Biochemist: The target is a DUF4440 domain-containing protein from Actinomycetes: MSAVRVADAATRAAVLATEDARRAALVAHDLDALDALFDDTLVHVHAPGLIHTKALLMEHVATRHAYLAVTRDDLVVRTIGDDVAVVTGRIVNRLRTAEGGERTLGGVATQVLVRGDDGRWRFVSFQMTPDGKQEWGALPSQLAAGPDDQKDSAR

The starting design is a 90-residue minibinder: SEEDRELLRELMEILLKESGLPEDDEELFDYFWERFSDDLKSPDGQFRLLRGLANYFSRNGPDLVFEDFQEAFDYIRRVFEEVKERLKKR

Backbone model:
């Protein structure tokens, strides 16, 4: 029999409450809450592909309070046995920019959580695929010529 | 030209330092110089250089974190223009 299942209602509720706590802690800049939610083995992949350990991610969040809001939608929770959960679905991050404005970064994320001996769920993996084309903007010469599509720079 | 080489070196030293990477990474400097030295002579070339730098530093610098590629490009372009302006005053 496959050990992979759509989570039952109680497990789904517990896992989503853990994600709700992560979202709230990011927005509130609550570093103690984030530390408690992240397993020591956490690997976080930022949207461009930079990989952080828990220690590096915590340093980043401590020095940059970027999050104005985190919205989740269409979340599917699956379990592998009793102690591993996989959450997949929409994420939209509203972020402060260095210039004092805001930027919205939306996409689809997959997260992995484990339940410890204390019964608490903690994150061990995060990665998102951003919405939109993976293209850089048009070259200066292309803007003068009126481009149909911007070309990706694979250089 | 010596001016273009100085521009790239100062830009990369800033980015390496901010990224938490070795500031004197000559192999990385040589890679970018060989690939982009002629590109520094035109606006399209400079755009291609900035894309290359954004791609590298958005993925390899543990201390300089960008949340998307556009953020990386915009930041590096600002640093590039600041270095250009500073070097013109010499």
């Amino acid at each position: 029999m496959s050990a992979v299942r759509v989570a039952d209602a109680a497990t789904r509720a517990a896992v989503l409450a853990t994600e709700d706590a992560r979202r709230a802690a990011l927005v509130a800049h609550d570093l103690d809450a984030l530390d408690a939610l992240f397993d020591d083995t956490l690997v976080h992949v930022h949207a461009p592909g930079l990989i952080h350990t828990k220690a590096l991610l915590m340093e980043h969040v401590a020095t940059r309070h970027a999050y104005l809001a985190v919205t989740r939608d269409d979340l599917v929770v699956r379990t592998i046995g009793d102690d591993v959960a996989v959450v997949t679905g929409r994420i939209v991050n509203r972020l402060r920019t260095a210039e004092g404005g805001e930027r919205t970064l939306g996409g689809v994320a997959t997260q992995v959580l484990v339940r410890g001996d204390d019964g608490r769920w903690r994150f061990v993996s995060f990665q998102m695929t951003p919405d939109g084309k993976q293209e850089w903007g048009a070259l200066p010469s292309q803007l003068a010529a009126g481009p149909d599509d911007q070309k990706d720079s694979a250089r | 030209s010596e001016e273009d080489r100085e521009l790239l070196r100062e830009l990369m030293e800033i980015l390496l330092k901010e990224s938490g990477l070795p500031e004197d990474d000559e192999e990385l400097f040589d890679y970018f110089w060989e690939r982009f030295s002629d590109d520094l002579k035109s606006p399209d070339g400079q755009f291609r250089l900035l894309r290359g730098l954004a791609n590298y530093f958005s993925r390899n610098g543990p201390d300089l974190v960008f949340e998307d590629f556009q953020e990386a490009f915009d930041y590096i372009r600002r640093v590039f223009e600041e270095v250009k302006e500073r070097l013109k005053k010499r």

Where do they meet?

Structural biologist: All structures and binding outcomes here are computed, not measured. The binder's third helix lies along the target's loop around W136 and reaches target P140 and S141. The binder loop that follows sits against target H46, L50, H52, H60 and R64, with binder D68 pairing with target R103. The fourth helix also meets target W136 and forms salt bridges with target R64 and E99.

Biochemist: We compare each design with the incumbent, the best so far, beginning with the starting sequence. Is the binder mutation E67A likely to harm binding?

Structural biologist: Yes, it is predicted to be very harmful. In the binder's loop, E67 hydrogen-bonds to target H60 and rests against target L95. Alanine has neither the carboxylate nor the reach, which may be why the design finds no reliable placement.

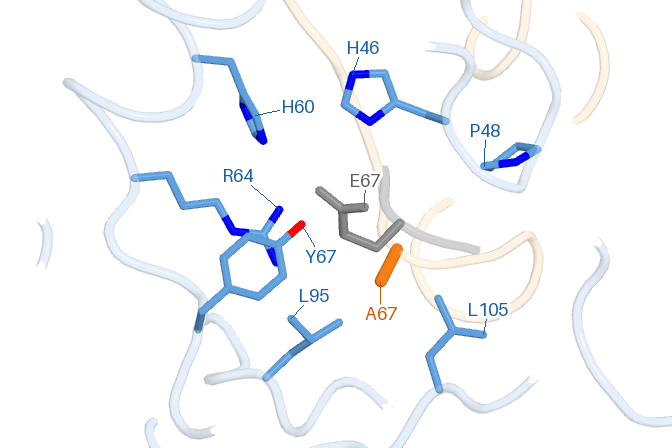
E67A overlaid on the incumbent's pose, with the old side chain gray, the new one orange, and target residues, including H60 and L95, blue. These views use one predicted model apiece and draw its polar contacts as dashes; a bond that most other predictions lack is treated as absent in the text.

Biochemist: Does D68N make this a better binder?

Structural biologist: No, a far worse one in the predictions. Asparagine keeps the size of this loop residue but removes the charge that pairs with target R103. The resulting complex is uncertain, but such a conservative swap suggests that the salt bridge matters.

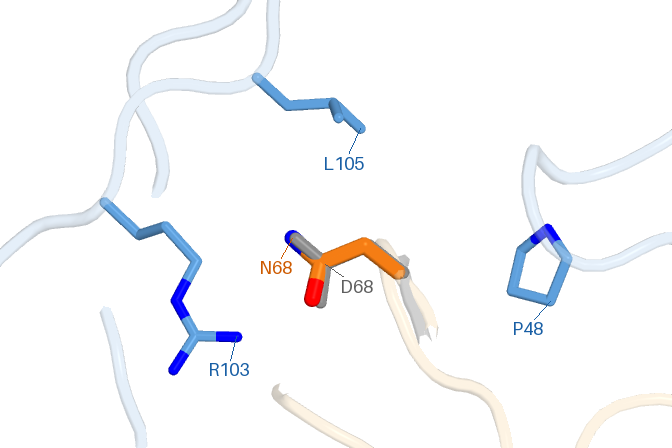
D68N overlaid on the incumbent's pose, near target R103 and L105.

Biochemist: How does D74Y affect recognition of the target?

Structural biologist: Predicted recognition suffers badly. D74, on the binder's fourth helix, only grazes target R103, and the tyrosine design cannot be placed with confidence. Lost charge or added bulk could be responsible, but that marginal contact doesn't explain so large a drop.

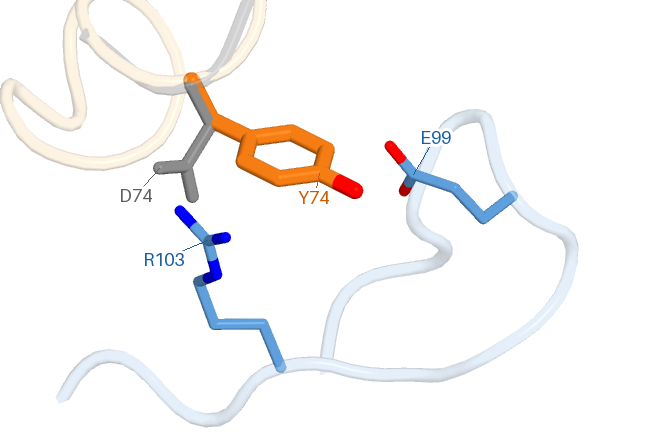
D74Y overlaid on the incumbent's pose, near target E99 and R103.

Biochemist: Does the F66N design retain less affinity than the incumbent?

Structural biologist: Yes, it is expected to retain far less. Binder F66 only brushes target H46 and P48, yet asparagine leaves no dependable binding arrangement. Perhaps the ring supports the shape of the binder's loop.

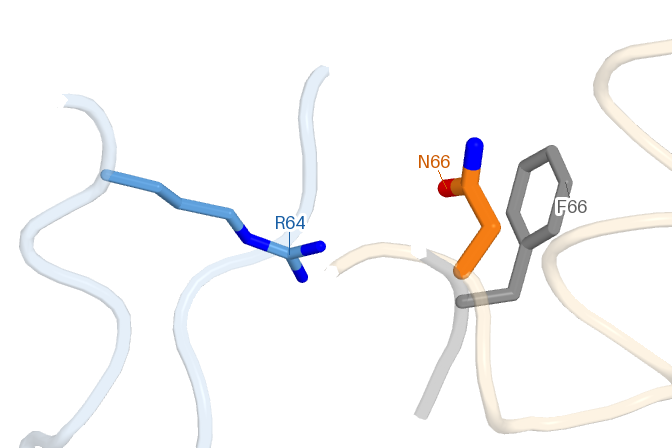
F66N overlaid on the incumbent's pose, near target R64.

Biochemist: True or false: R51K strengthens binding.

Structural biologist: False; predicted binding is essentially unchanged. From the binder's third helix, lysine lies against target W136 as arginine does, so either long, positive side chain seems to serve. The incumbent keeps R51.

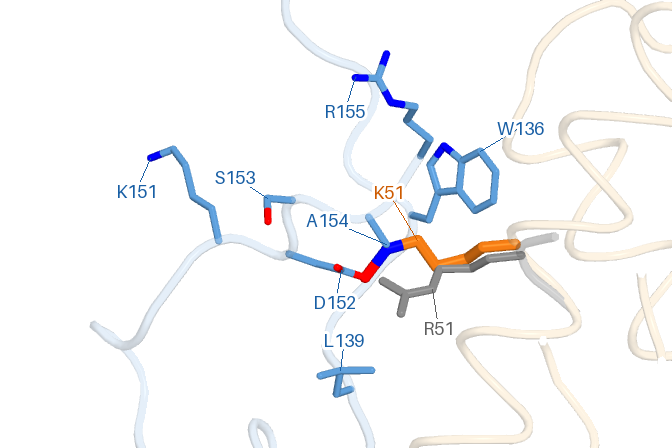
R51K with target residues including W136 and L139.

Biochemist: Is R48E likely to be harmful to binding?

Structural biologist: No, it is predicted to be neutral. Either residue at this third-helix position only skims target L139, which may explain why charge reversal is tolerated. Binder F47 gains contact with target W136, while binder D44 loses its packing against target S141. The mutation is not carried forward.

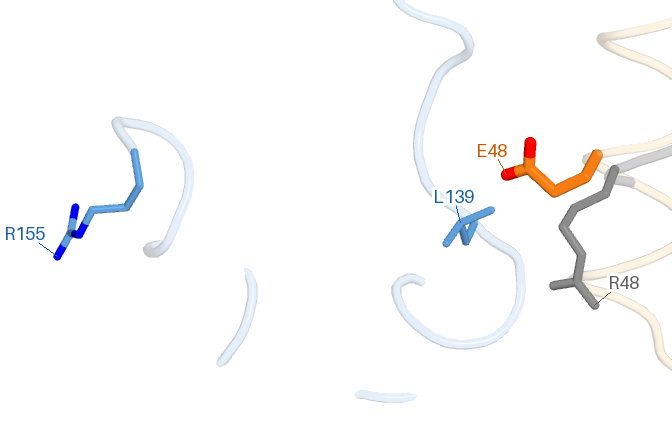
R48E with target L139 and R155.

Biochemist: Does D44H make the binder better?

Structural biologist: No, it is computed to be worse. D44, on the binder's third helix, nestles against target L139 and S141 and hydrogen-bonds to both the backbone and side chain of S141. Histidine yields no convincing placement, plausibly because its ring cannot reproduce those bonds.

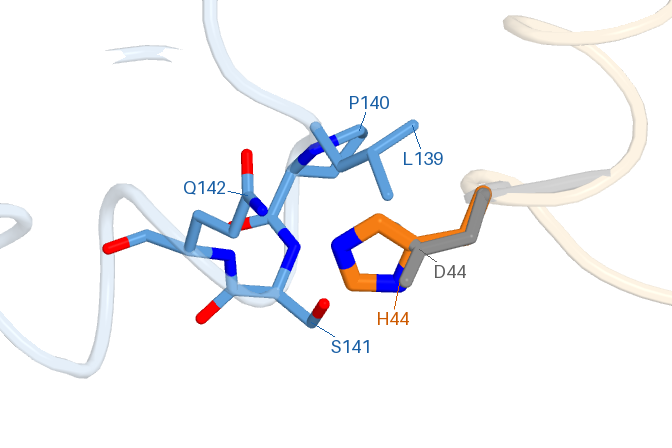
D44H overlaid on the incumbent's pose, near target L139, P140 and S141.

Biochemist: Help me understand the effect of F69R on recognition.

Structural biologist: Recognition is predicted to improve. On the binder's fourth helix, phenylalanine contacts target P48 and W136. Arginine keeps the W136 contact and reaches target Q134, hydrogen-bonding to its backbone. A long side chain with a polar tip seems to suit this loop.

Elsewhere, binder R51 gains contact with target L139 and a bond to the backbone of target G137. Binder F47 loses target L139, and binder E67 trades its bond to target H60 for packing against target H46. This design becomes the incumbent.

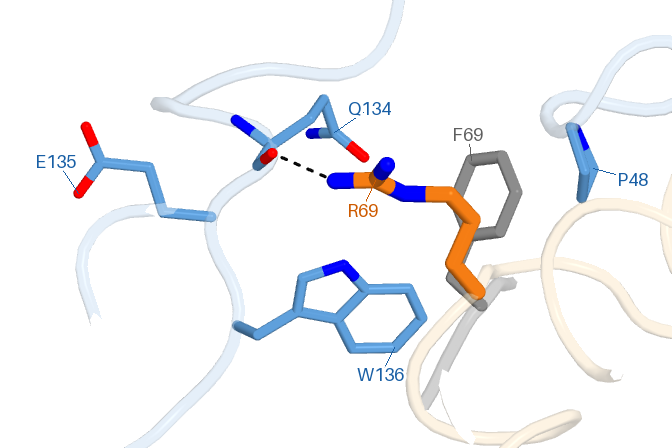
F69R with target P48, Q134 and W136.

Biochemist: Does the Q70E design retain less affinity than this new incumbent?

Structural biologist: Yes, its modelled affinity is lower. Q70, on the binder's fourth helix, leans against target R103, whereas glutamate hardly reaches it despite the complementary charge. Binder E67 also loses target H46, and binder E71 loses target T97. Another acid among several may unsettle its neighbours.

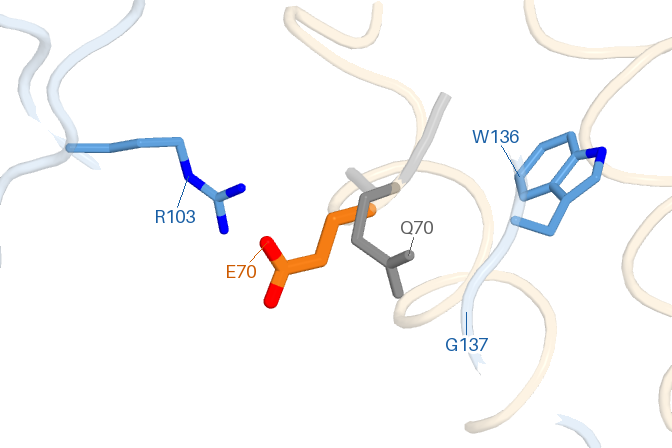
Q70E with target R103, W136 and G137.

Biochemist: True or false: D44K strengthens binding.

Structural biologist: False; predicted binding gets much weaker, with no trustworthy bound structure. Lysine is long and positive, and it cannot accept the hydrogen bonds that aspartate takes from target S141, a likely reason for the loss.

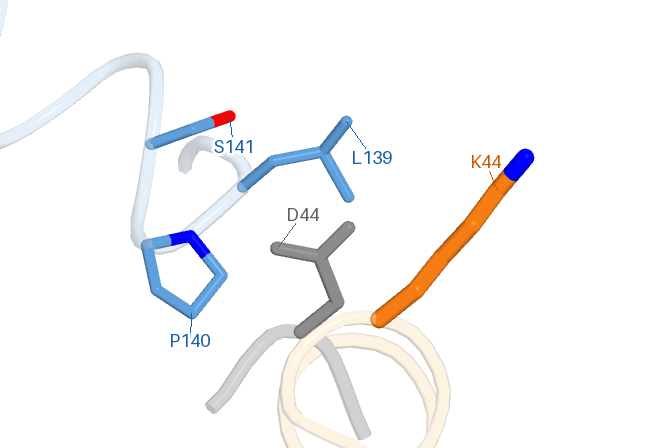
D44K with target L139, P140 and S141.

Biochemist: Is D44E likely to harm binding?

Structural biologist: Yes, the predicted harm is large. Glutamate still touches target L139 and S141 and bonds to the serine's side chain, but the backbone bond disappears. Binder P43 and S58 lose their packing against target P140 and P48, respectively, though binder F47 regains target L139. Charge alone appears insufficient; aspartate's shorter reach probably sets the geometry.

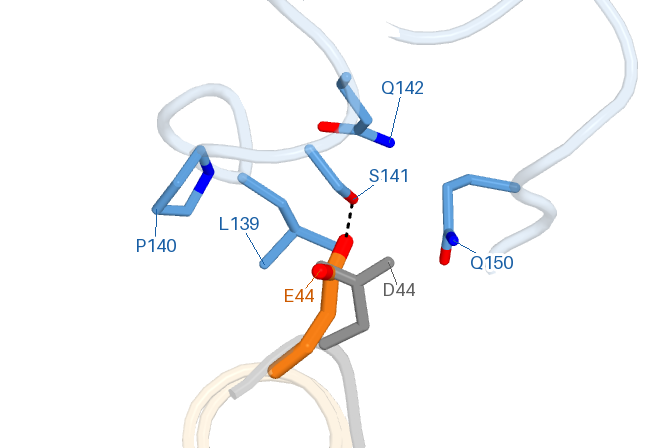
D44E with target residues including L139, P140 and S141.

Biochemist: Does F47H give a better binder?

Structural biologist: No, a worse one by prediction. From the third helix, binder F47 rests on target P140. Histidine keeps that contact and adds target L139, while binder N55 gains target W136. However, binder E67 switches from target H46 to H60, and binder E71 loses target T97. The nonpolar proline may prefer a more hydrophobic ring.

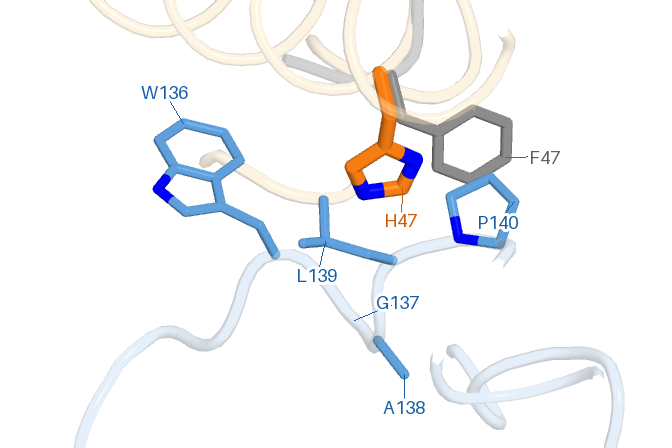
F47H with target residues including W136, L139 and P140.

Biochemist: What does D44H do to recognition now that the binder carries R69?

Structural biologist: Computed recognition suffers greatly, and again the design has no clear placement. Binder R69 apparently cannot compensate for removing the aspartate that bonds to target S141.

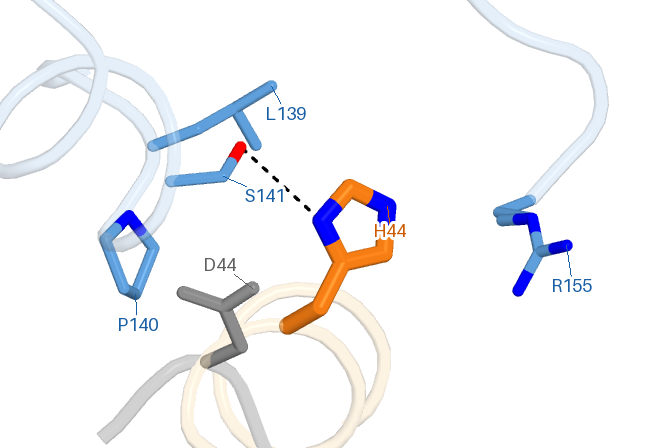
D44H with target L139, P140, S141 and R155.

Biochemist: Does the R69K design retain less affinity than the incumbent?

Structural biologist: Yes, it is predicted to retain less. Lysine stays against target W136 but loses both the packing and the backbone bond at target Q134. Binder E67 and E71 also lose packing against target H46 and T97. Since the charge is unchanged, arginine's reach and broad hydrogen-bonding tip seem to be what count.

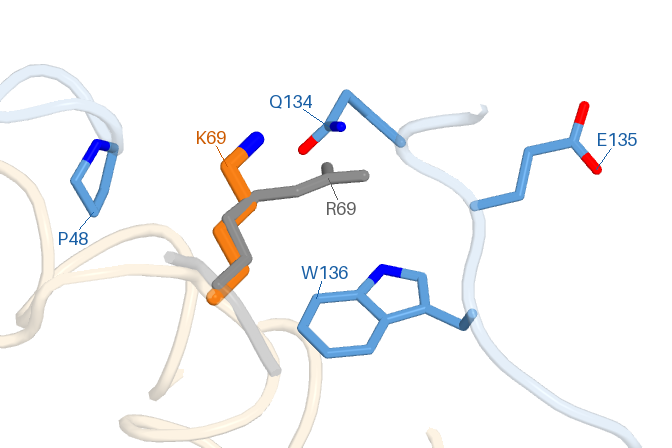
R69K with target P48, Q134 and W136.

Biochemist: True or false: N55L strengthens binding.

Structural biologist: False; modelled binding gets far weaker. Both side chains at this third-helix position make only glancing contact with target W136. Farther away, binder P62 loses target L56, and binder E67 bonds to target H60 instead of H46. The local contacts don't explain the size of the loss.

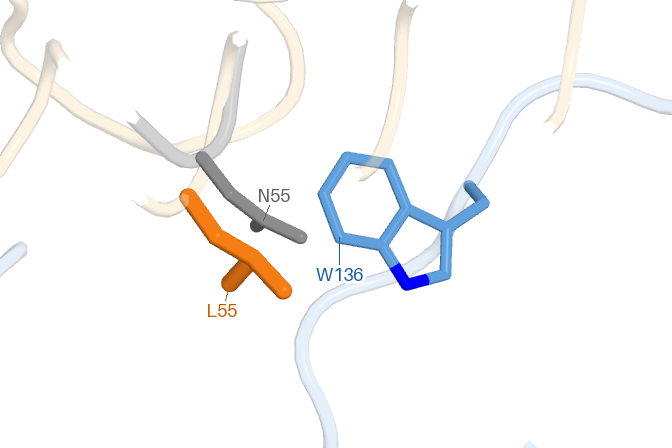
N55L with target W136.

Biochemist: Is D63K likely to be harmful to binding?

Structural biologist: No, it is predicted to be beneficial. In the binder's loop, D63 puts a negative charge near target E59. Lysine instead lies against that glutamate and forms a salt bridge, probably turning repulsion into attraction. Binder Y75 also gains contact with target A98, and binder D74 no longer sits close to the like charge of target E99. This design becomes the incumbent, retaining F69R.

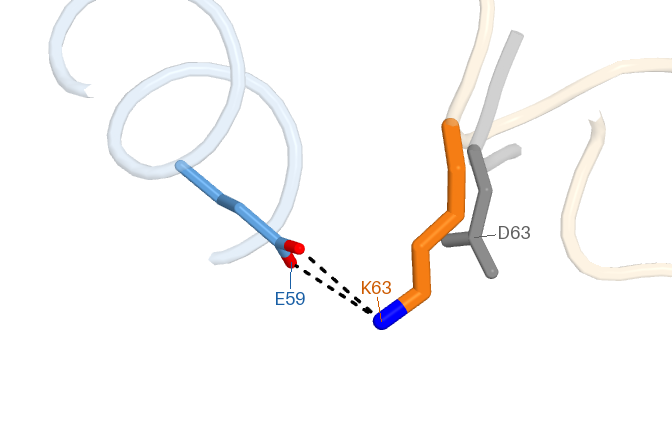
D63K with target E59.

Biochemist: Does F47S make that binder better?

Structural biologist: No, it is expected to be far worse. Serine gives up the ring's contact with target P140 and scarcely meets target L139. Binder D44 loses packing against target L139 and S141, as does binder E71 against target R103, although binder R59 gains a bond to the backbone of target P48. Together with the histidine result, this suggests that position 47 needs hydrophobic bulk.

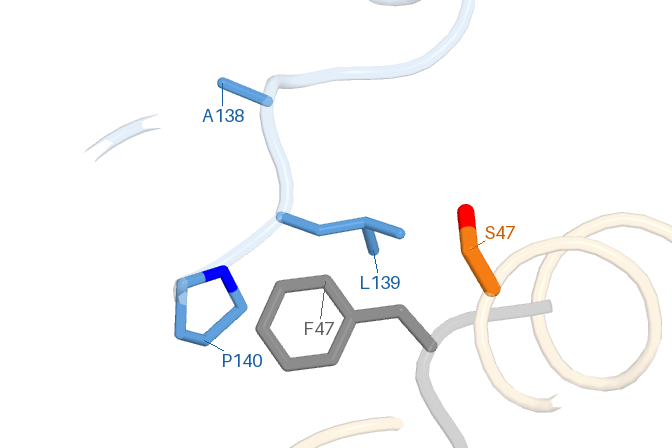
F47S with target A138, L139 and P140.

Biochemist: How does F66I affect recognition?

Structural biologist: Predicted recognition suffers severely. In the incumbent, binder F66 sits against target A98, whereas isoleucine only grazes target P48 and R64. Binder P62 and Y75 lose target L56 and A98, respectively, while binder R59 gains a bond to the backbone of target P48. Both asparagine and hydrophobic isoleucine fare poorly here, so the ring's shape may be what matters.

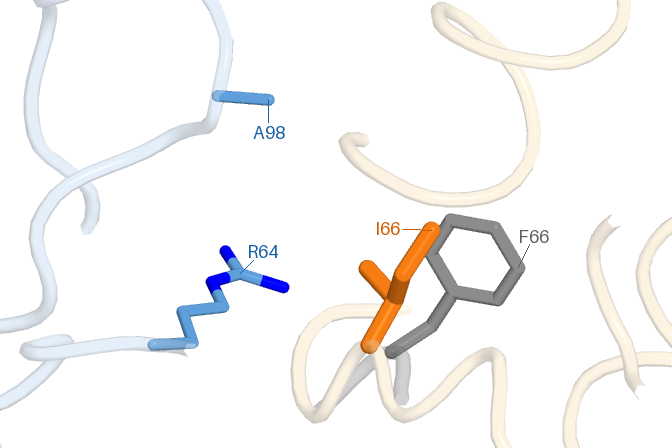
F66I with target R64 and A98.

Biochemist: Which design is best overall?

Structural biologist: The one carrying F69R and D63K: SEEDRELLRELMEILLKESGLPEDDEELFDYFWERFSDDLKSPDGQFRLLRGLANYFSRNGPKLVFEDRQEAFDYIRRVFEEVKERLKKR

It is predicted to bind far better than the starting design, and its interface is modelled with confidence.

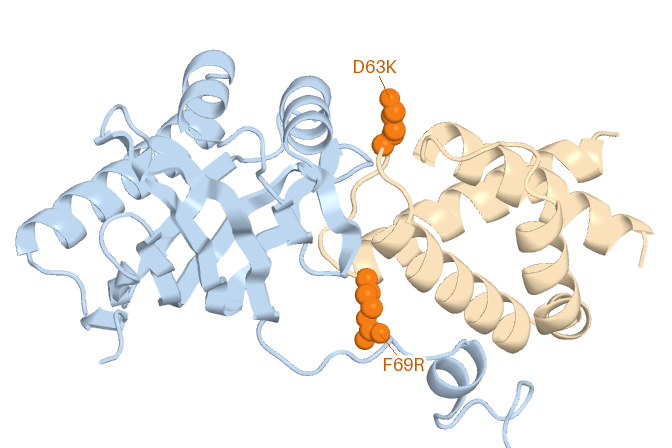
The final complex, with the target pale blue, the binder pale orange, and the side chains from F69R and D63K as orange spheres.

Biochemist: So what does this target want from a binder?

Structural biologist: On the binder's third helix, the predictions favor aspartate at 44 to bond with target S141, and phenylalanine at 47 against target P140. Either arginine or lysine serves at 51, beside target W136.

In the binder's loop, they favor lysine at 63 opposite target E59, phenylalanine at 66, glutamate at 67 near the target's histidines, and aspartate at 68 opposite target R103. Binder P62 and V65 supply packing and backbone hydrogen bonds, though no mutation tests them. On the fourth helix, the preference is for arginine at 69, spanning target W136 and Q134, and aspartate at 74, which pairs with target R103 in the final design.

The predictions argue against removing the binder's acids at 44, 67, 68 or 74, adding one at 70, replacing the phenylalanines at 47 or 66, or putting leucine at 55. They also caution against treating like charges as interchangeable: at 44 and 69, the favored side chain is the one that hydrogen-bonds to the target's backbone.